Mutations in a nanobody against a Tilletia A/B barrel protein

The target was a stress-response A/B barrel domain-containing protein from the fungus Tilletia, or possibly one domain of it. The site was largely helical, with a short stretch of loop alongside, and the binder was a nanobody of 120 residues.

Target sequence: MSTSEVIHCVYLKYNSDVSAEQQADVFRQFYELKDACKSSSGEPYIAKIQCGSENTSTEGAGKGFDHAFVVTFSSAEDVKYYVDEDPKHDEFKKFVKPLLADAFIFDFKPTTPDSTSPSA

Starting nanobody sequence: QVQLVESGGALVQPGGSLRLSCAASGFTSSTGVMSWYRQAPGKEREWVAAIFVVGDGTSYEDSVKGRFTISRDDARNTVYLQMNSLKPEDTAVYYCARIDIVDQKLHAYWGQGTQVTVSS

The two are predicted to dock like this:
Amino acid sequence: MSTSEVIHCVYLKYNSDVSAEQQADVFRQFYELKDACKSSSGEPYIAKIQCGSENTSTEGAGKGFDHAFVVTFSSAEDVKYYVDEDPKHDEFKKFVKPLLADAFIFDFKPTTPDSTSPSA
Amino acid sequence: QVQLVESGGALVQPGGSLRLSCAASGFTSSTGVMSWYRQAPGKEREWVAAIFVVGDGTSYEDSVKGRFTISRDDARNTVYLQMNSLKPEDTAVYYCARIDIVDQKLHAYWGQGTQVTVSS
Repeated sequence: MSTSEVIHCVYLKYNSDVSAEQQADVFRQFYELKDACKSSSGEPYIAKIQCGSENTSTEGAGKGFDHAFVVTFSSAEDVKYYVDEDPKHDEFKKFVKPLLADAFIFDFKPTTPDSTSPSA
Repeated sequence: QVQLVESGGALVQPGGSLRLSCAASGFTSSTGVMSWYRQAPGKEREWVAAIFVVGDGTSYEDSVKGRFTISRDDARNTVYLQMNSLKPEDTAVYYCARIDIVDQKLHAYWGQGTQVTVSS
């Protein structure tokens, strides 16, 4: 696959007084960003959003996080625009910020580790 | 026509108290969050506190916890920010904001701001 792809992983933990209905609103609004976010030329640019509202892991290491989102961008330039410029993403962040106890974000470019070159 | 109008900003001495008001009109959604933001000269606008439009949920930025209290008067459609133990670093223009879901889309509404100055 393309080496320009960026995977943006977001995990949300809500304050204890945030209702199930409010959590569902955030979940839906995050998913809707795929359609709502437009580039400066007016085109959708988010390739994919996968989301989950239930941690199905049985390992006990979920750290109390409530929701998970995996967002696929076609380029680092799209991620920069999403984070720095996109008015719909900015509006969403302001909607969610007061509801969060914690958030965890990890971005990466998909890679396959080279088994023959153990040093970077 | 939706509108947010802040009032109550003033010059106060360090250690003093001040109460800001945000009168809201024209809003029909029950999904919204009312927030106070502030912007000091040369800095980004930062979130301060929030209250749910329905229910009793409140949340605060760490630096104001224990000093600021957000509340609302539903009969007057007004949200308040009670600021105690004010410090010079609380000096900023304070903005009232409401972010709603209307027709499955986020909409952000802002007041014009009220100046708070904490100086001896």

Every structure and binding change here was predicted by computation, and none was measured. Residues were numbered sequentially along each chain, without an antibody numbering scheme.

At the start, the nanobody's CDR3 laid I99, I101 and L106 around target F95. Binder V33 in CDR1, W47 in the framework and A50 in CDR2 rested against target P98, while binder F52 reached target V18, Q22 and L99. Each design was made from, and compared with, the best one so far, called the parent sequence.

1. The binder bearing V33I+T58D+L106Y was predicted to underperform the parent sequence. In the parent, V33 met target P98, T58 grazed target D17, and L106 nestled among target Q29, E91, F92 and F95. The variant could not be placed reliably, so its contacts were unknown. Tyrosine may have crowded the leucine's site, or aspartate may have repelled target D17, but the three mutations could not be judged separately. None was kept.

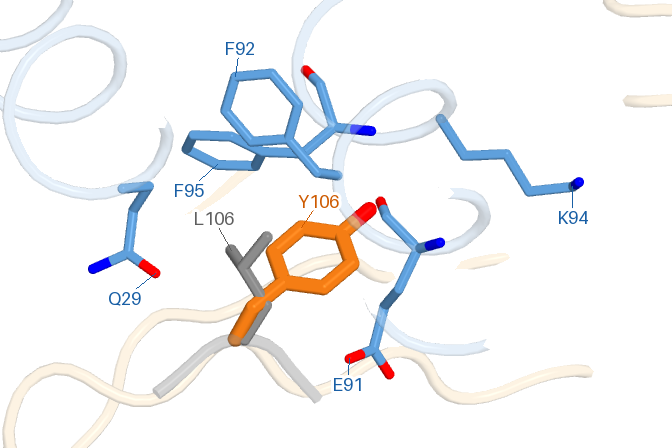
L106Y, laid onto the parent's pose near target Q29, E91, F92, K94 and F95, with the old side chain gray, the new one orange and target residues blue. Each close-up shows one of several predicted models, with close polar atoms joined by dashes; the description keeps to bonds found in a majority of the models.

2. According to the prediction, the F52V variant bound the target better than the parent sequence. The CDR2 phenylalanine had touched target V18, Q22 and L99, whereas valine settled against P98 and L99. Binder W47 gained contact with target K94, and binder D56 formed a backbone hydrogen bond to target D17, although this brought two negative charges close. Binder A108 lost its packing against target E91. The smaller side chain probably let CDR2 sit more snugly, and this design became the parent.

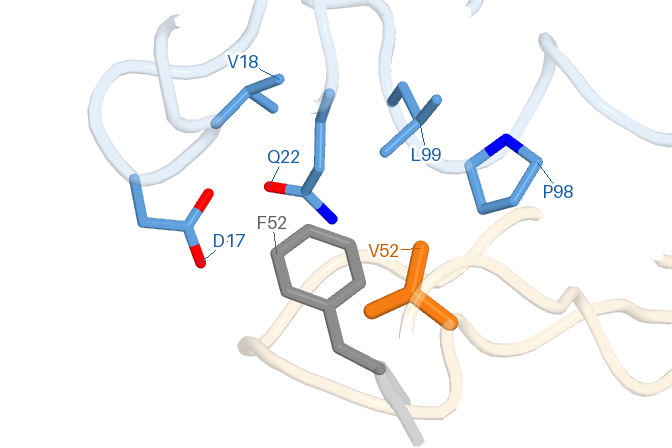
F52V with target D17, V18, Q22, P98 and L99.

3. Against this target, the T31I variant was modelled as a far worse binder than the parent sequence. T31 in CDR1 had only brushed target D25 and F95, and isoleucine brushed D25 alone. So small a change in contacts did not explain so large a loss. Threonine stayed.

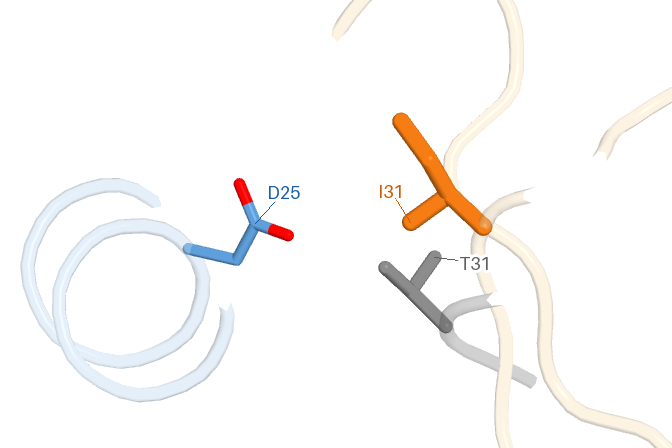
T31I beside target D25.

4. The binder bearing I101Y fell far short of the parent sequence in the prediction. I101 in CDR3 had fitted against target D25, Q29 and F95, and no trustworthy arrangement emerged for the variant. A long, rigid aromatic side chain may not have suited a space that held isoleucine, which was retained.

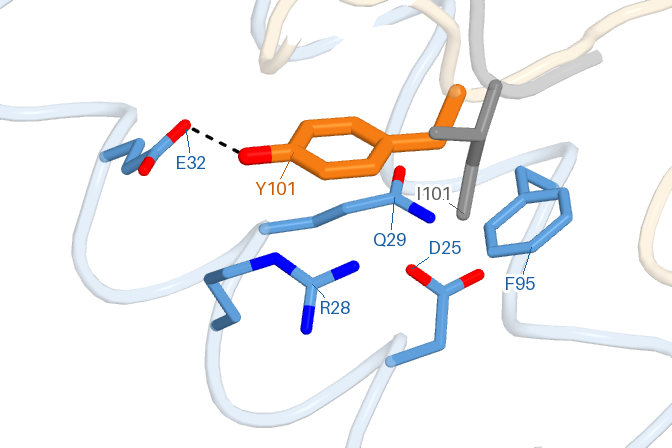
I101Y with target D25, R28, Q29, E32 and F95.

5. According to the calculation, the A50R+D56N+L106Q variant bound far worse than the parent sequence. A50 had rested on target P98, D56 had bonded to target D17, and L106 had packed among target Q29, E91, F92 and F95. The variant's position was uncertain. A long arginine in alanine's place or a polar glutamine beside aromatic rings could each have been costly, but no single mutation could be blamed. The parent was unchanged.

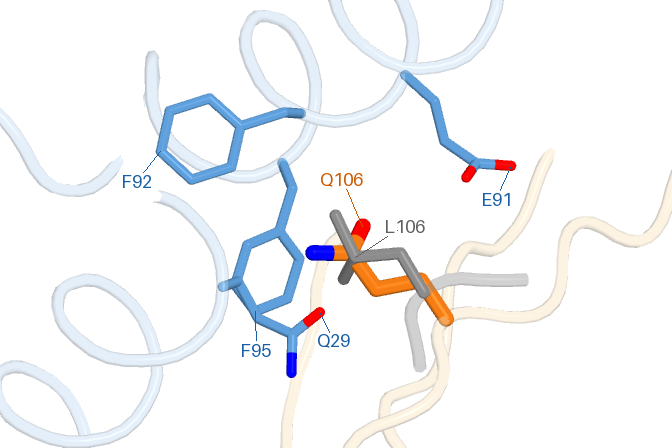
L106Q, laid onto the parent's pose, with target Q29, E91, F92 and F95.

6. The I99L variant was predicted to be about as good a binder as the parent sequence. Both side chains at this CDR3 position lay against target E91, K94 and F95, as suited two hydrophobic isomers. Binder L106 lost its packing against target Q29, and binder A108 its backbone hydrogen bond to target E91, at no evident cost. Isoleucine was kept.

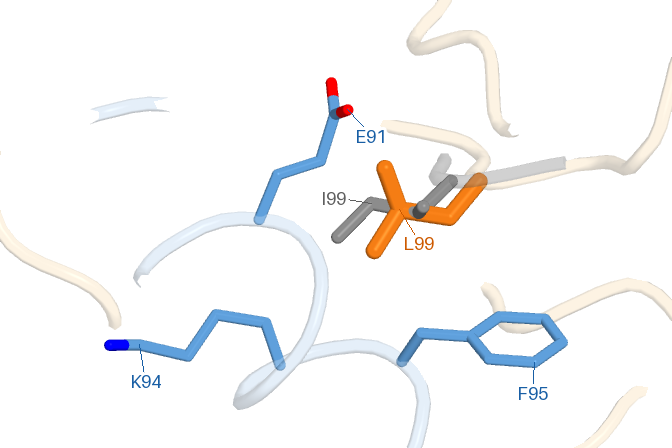
I99L with target E91, K94 and F95.

7. The binder bearing I101N was computed to underperform the parent sequence by a wide margin. Isoleucine had packed against target D25, Q29 and F95, while the asparagine variant found no dependable placement and was dropped. Together with I101Y, this suggested that the position needed both hydrophobic character and moderate size.

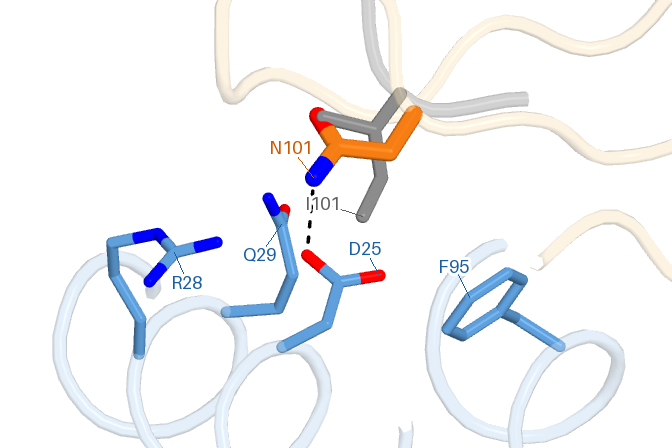
I101N with target D25, R28, Q29 and F95.

8. According to the prediction, the V52L variant bound the target worse than the parent sequence. Valine in CDR2 had touched both target P98 and L99, but leucine kept only L99. Since both were hydrophobic, the extra bulk was the likelier problem, and valine remained.

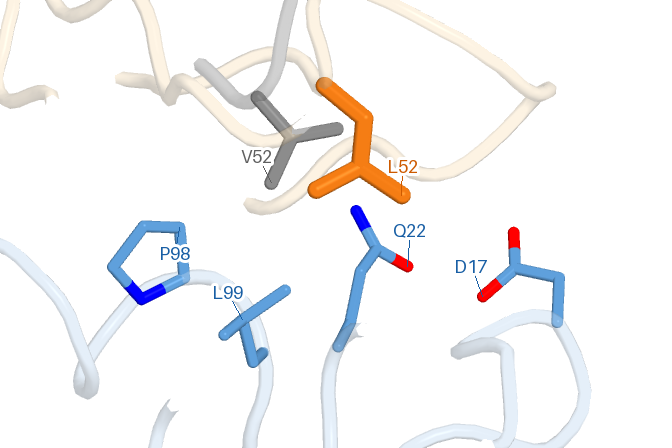
V52L with target D17, Q22, P98 and L99.

9. The G57P variant was a worse predicted binder than the parent sequence. Glycine in CDR2 had skimmed target N15, D17 and P98, and proline pressed against D17. Binder Y37 replaced W47 against target K94, and binder A108 regained packing with target E91, but binder D56 lost both its backbone bond to target D17 and the like-charge approach. Proline's restricted backbone may have shifted how the loop sat. Glycine stayed.

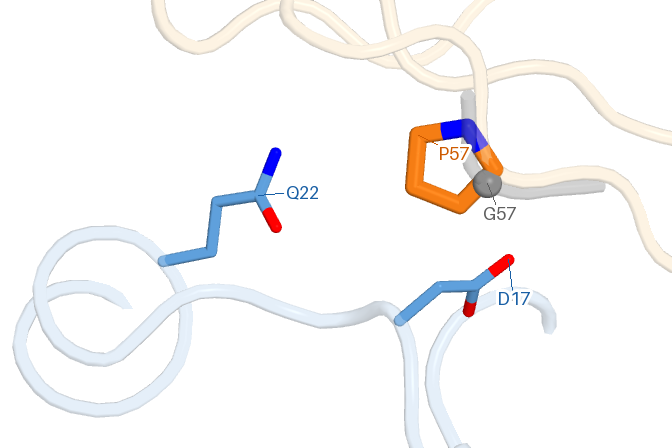
G57P, with the parent laid onto the new pose, near target D17 and Q22.

10. The binder bearing D56L+I101L+A108I performed like the parent sequence in the prediction. L56 kept the backbone bond to target D17 and exchanged a like charge for packing, and L101 kept isoleucine's partners, target D25, Q29 and F95. However, position 108 lost its backbone bond to target E91, as did binder L106 to target Q29. Gains and losses may have cancelled, and the set was not adopted.

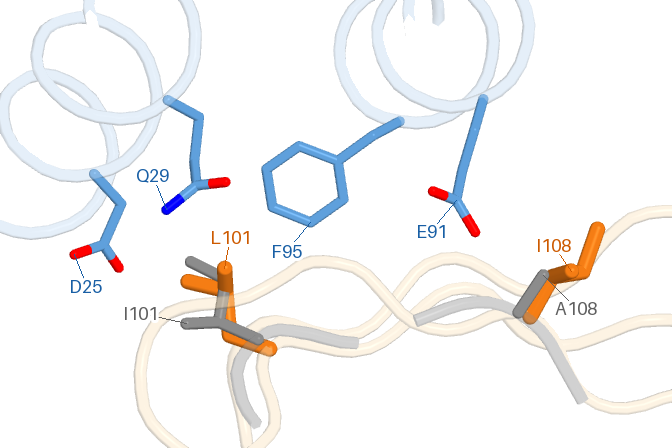
I101L+A108I with target D25, Q29, E91 and F95.

11. By the calculation, the V52W variant bound far worse than the parent sequence. Valine had tucked against target P98 and L99, whereas tryptophan left the complex without a reliable structure. Its double ring was probably too large for this part of CDR2, and it was discarded.

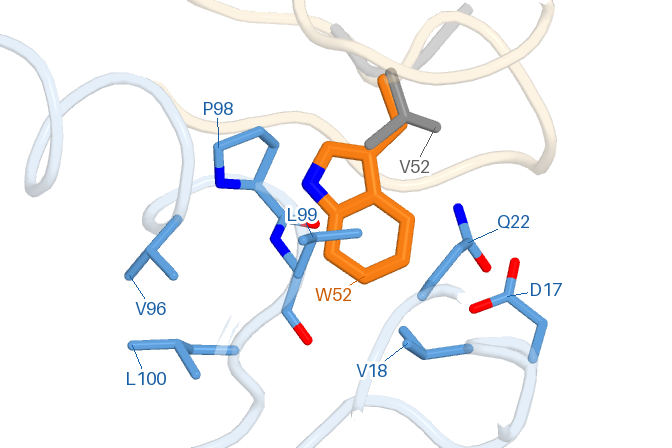
V52W, laid onto the parent's pose, with target D17, V18, Q22, V96, P98, L99 and L100.

12. For this target, the V52I variant was modelled as a worse binder than the parent sequence. Isoleucine touched target P98 and L99 just as valine had, so the contacts offered no explanation. Still, valine was the smallest of the five residues tried here, which hinted that even one extra carbon was unwelcome. It was kept.

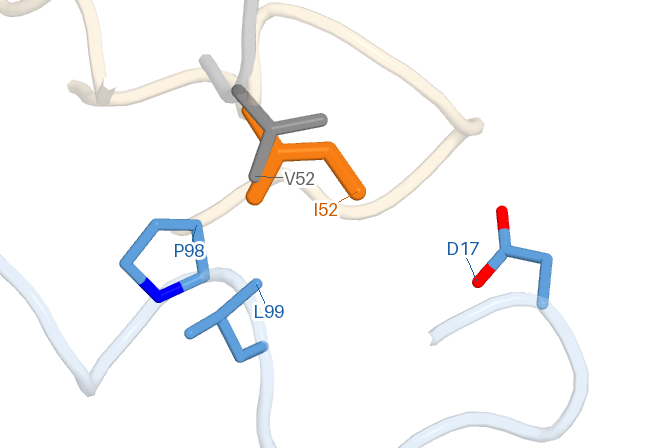
V52I with target D17, P98 and L99.

13. The binder bearing H107K was predicted to perform much like the parent sequence. Histidine and lysine at this CDR3 position both made only glancing contact with target E91. Despite the opposite charges, no salt bridge appeared, and histidine was retained.

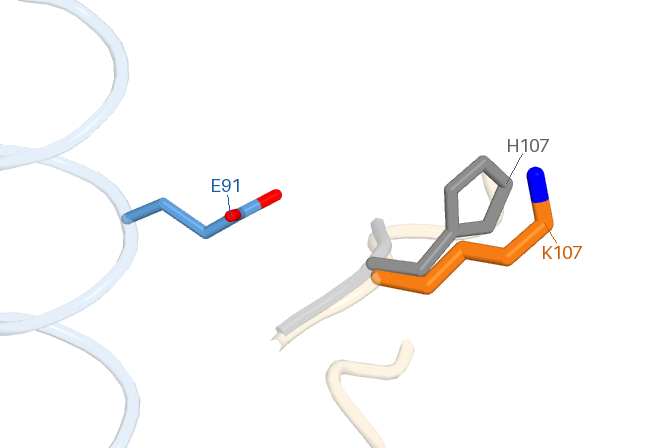
H107K beside target E91.

14. According to the prediction, the H107Y variant bound worse than the parent sequence. Tyrosine, like histidine, scarcely reached target E91, but the neighbouring binder residue L106 lost its packing against that glutamate. The larger ring may have acted indirectly by nudging CDR3. It was not kept.

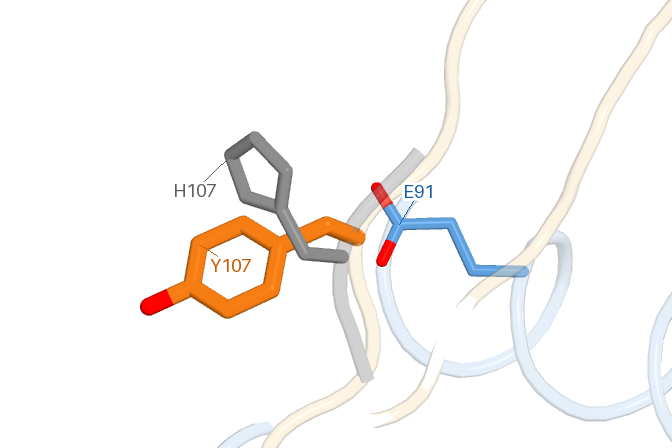
H107Y beside target E91.

15. The A108R variant was computed to be a better binder than the parent sequence. Alanine in CDR3 had offered only a backbone hydrogen bond to target E91. Arginine preserved that bond, lay along E91 and formed a salt bridge with target D90. Its length and positive charge plausibly suited this acidic patch, and the design became the parent.

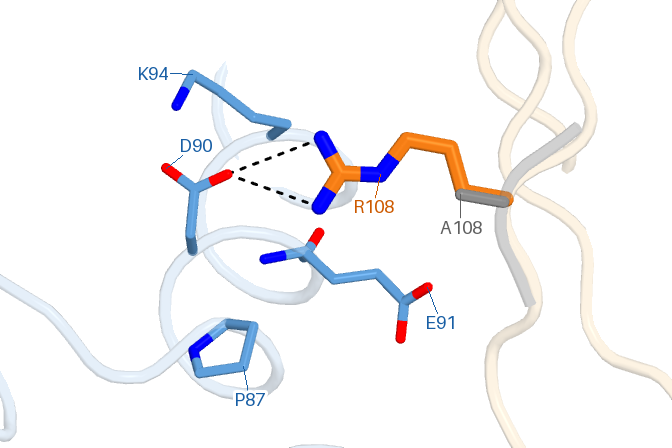
A108R with target P87, D90, E91 and K94.

16. The binder bearing G55Y+T58S+L106D greatly underperformed the parent sequence in the prediction. G55 and T58 in CDR2 had lightly touched target D17 and P98, respectively, while L106 had packed among target Q29, E91, F92 and F95. The variant had no convincing placement. An aspartate beside a glutamate and two phenylalanines was a likely liability, though it was never tested alone. All three mutations were dropped.

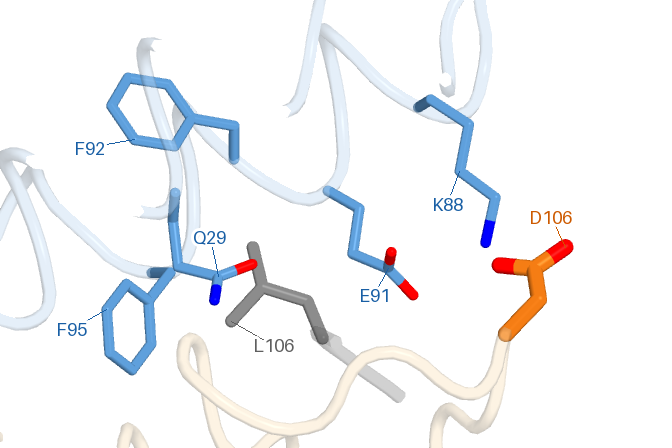
L106D, laid onto the parent's pose, with target Q29, K88, E91, F92 and F95.

17. According to the calculation, the V54R variant bound about as well as the parent sequence. Both residues at this CDR2 position only grazed target Q22. The side chain probably lay at the rim, where solvent could accommodate a long, charged group. Valine stayed.

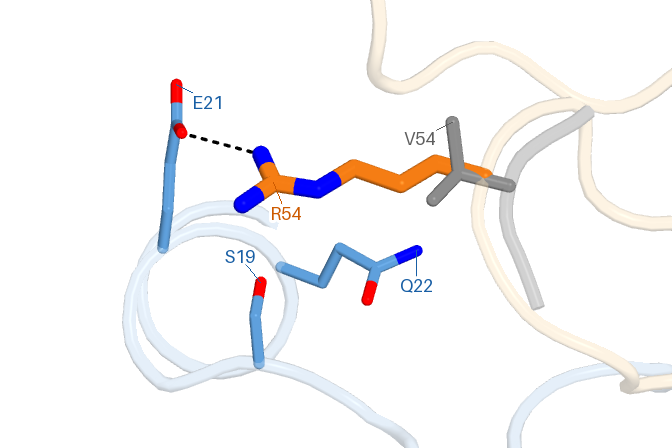
V54R with target S19, E21 and Q22.

18. The D56N+Q104S+R108T variant was a better predicted binder than the parent sequence. N56 kept the backbone bond to target D17, removed the like charge and added another hydrogen bond. S104 in CDR3 preserved the backbone bond to target Q29. T108 gave up arginine's salt bridge with target D90 and its packing against E91, but kept the backbone bond to E91 and added a second hydrogen bond. Binder I99 also lost its packing against E91. Relieved repulsion and new hydrogen bonds may have outweighed these losses, though no mutation could be credited alone. All three were carried forward.

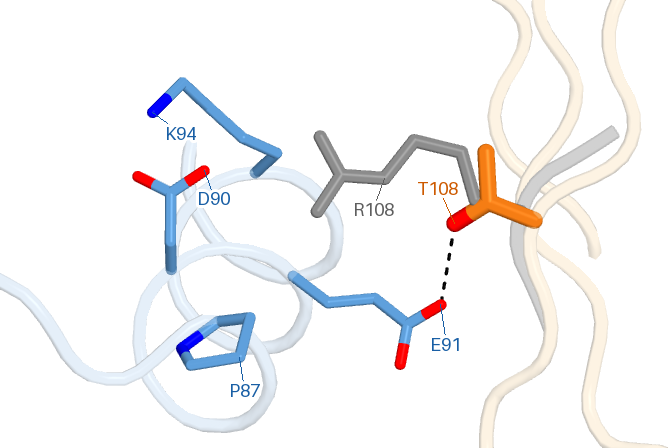
R108T with target P87, D90, E91 and K94.

Design 18 was the best overall. It differed from the start by F52V+D56N+Q104S+A108T, was predicted to bind far better, and had a confidently modelled interface.

Final nanobody sequence: QVQLVESGGALVQPGGSLRLSCAASGFTSSTGVMSWYRQAPGKEREWVAAIVVVGNGTSYEDSVKGRFTISRDDARNTVYLQMNSLKPEDTAVYYCARIDIVDSKLHTYWGQGTQVTVSS

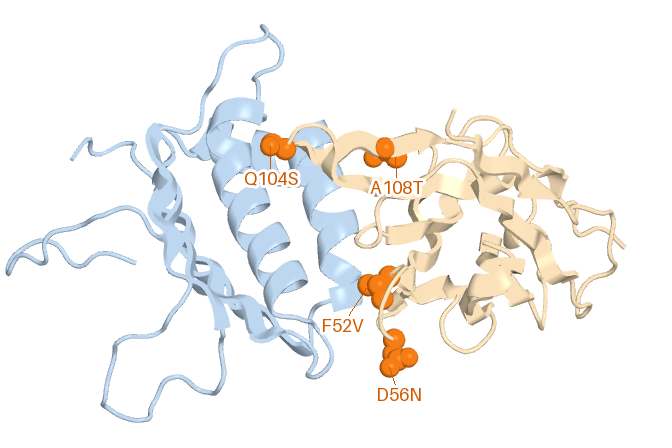
The final complex, with the target pale blue, the binder pale orange and the side chains that differ from the start as orange spheres.

So what did this target want from a binder? The predictions favored medium-sized aliphatic side chains at binder positions 99, 101 and 106, gathered around target F95. Leucine was tolerated at 99 and, alongside other mutations, at 101. Around target P98, binder V33, A50, V52 and S59 formed a second patch, with binder W47 against target K94 and K97. At position 52, compact valine was preferred to every larger residue tried.

At the edges, the predictions favored polar partners for the target's acidic residues. The best design had a neutral hydrogen-bonding residue at binder position 56, facing target D17, and a salt bridge from binder K105 to target E32. At binder position 108, arginine helped by itself, and threonine served within the best combination. Position 104 bonded through the backbone with either glutamine or serine.

The predictions disfavored extra bulk at binder position 52, tyrosine or asparagine at 101, proline at 57, isoleucine at 31 and tyrosine at 107, even though those last three positions had made little contact. Every design that replaced binder L106 also fared worse, always with other mutations present, so keeping that leucine was the cautious choice.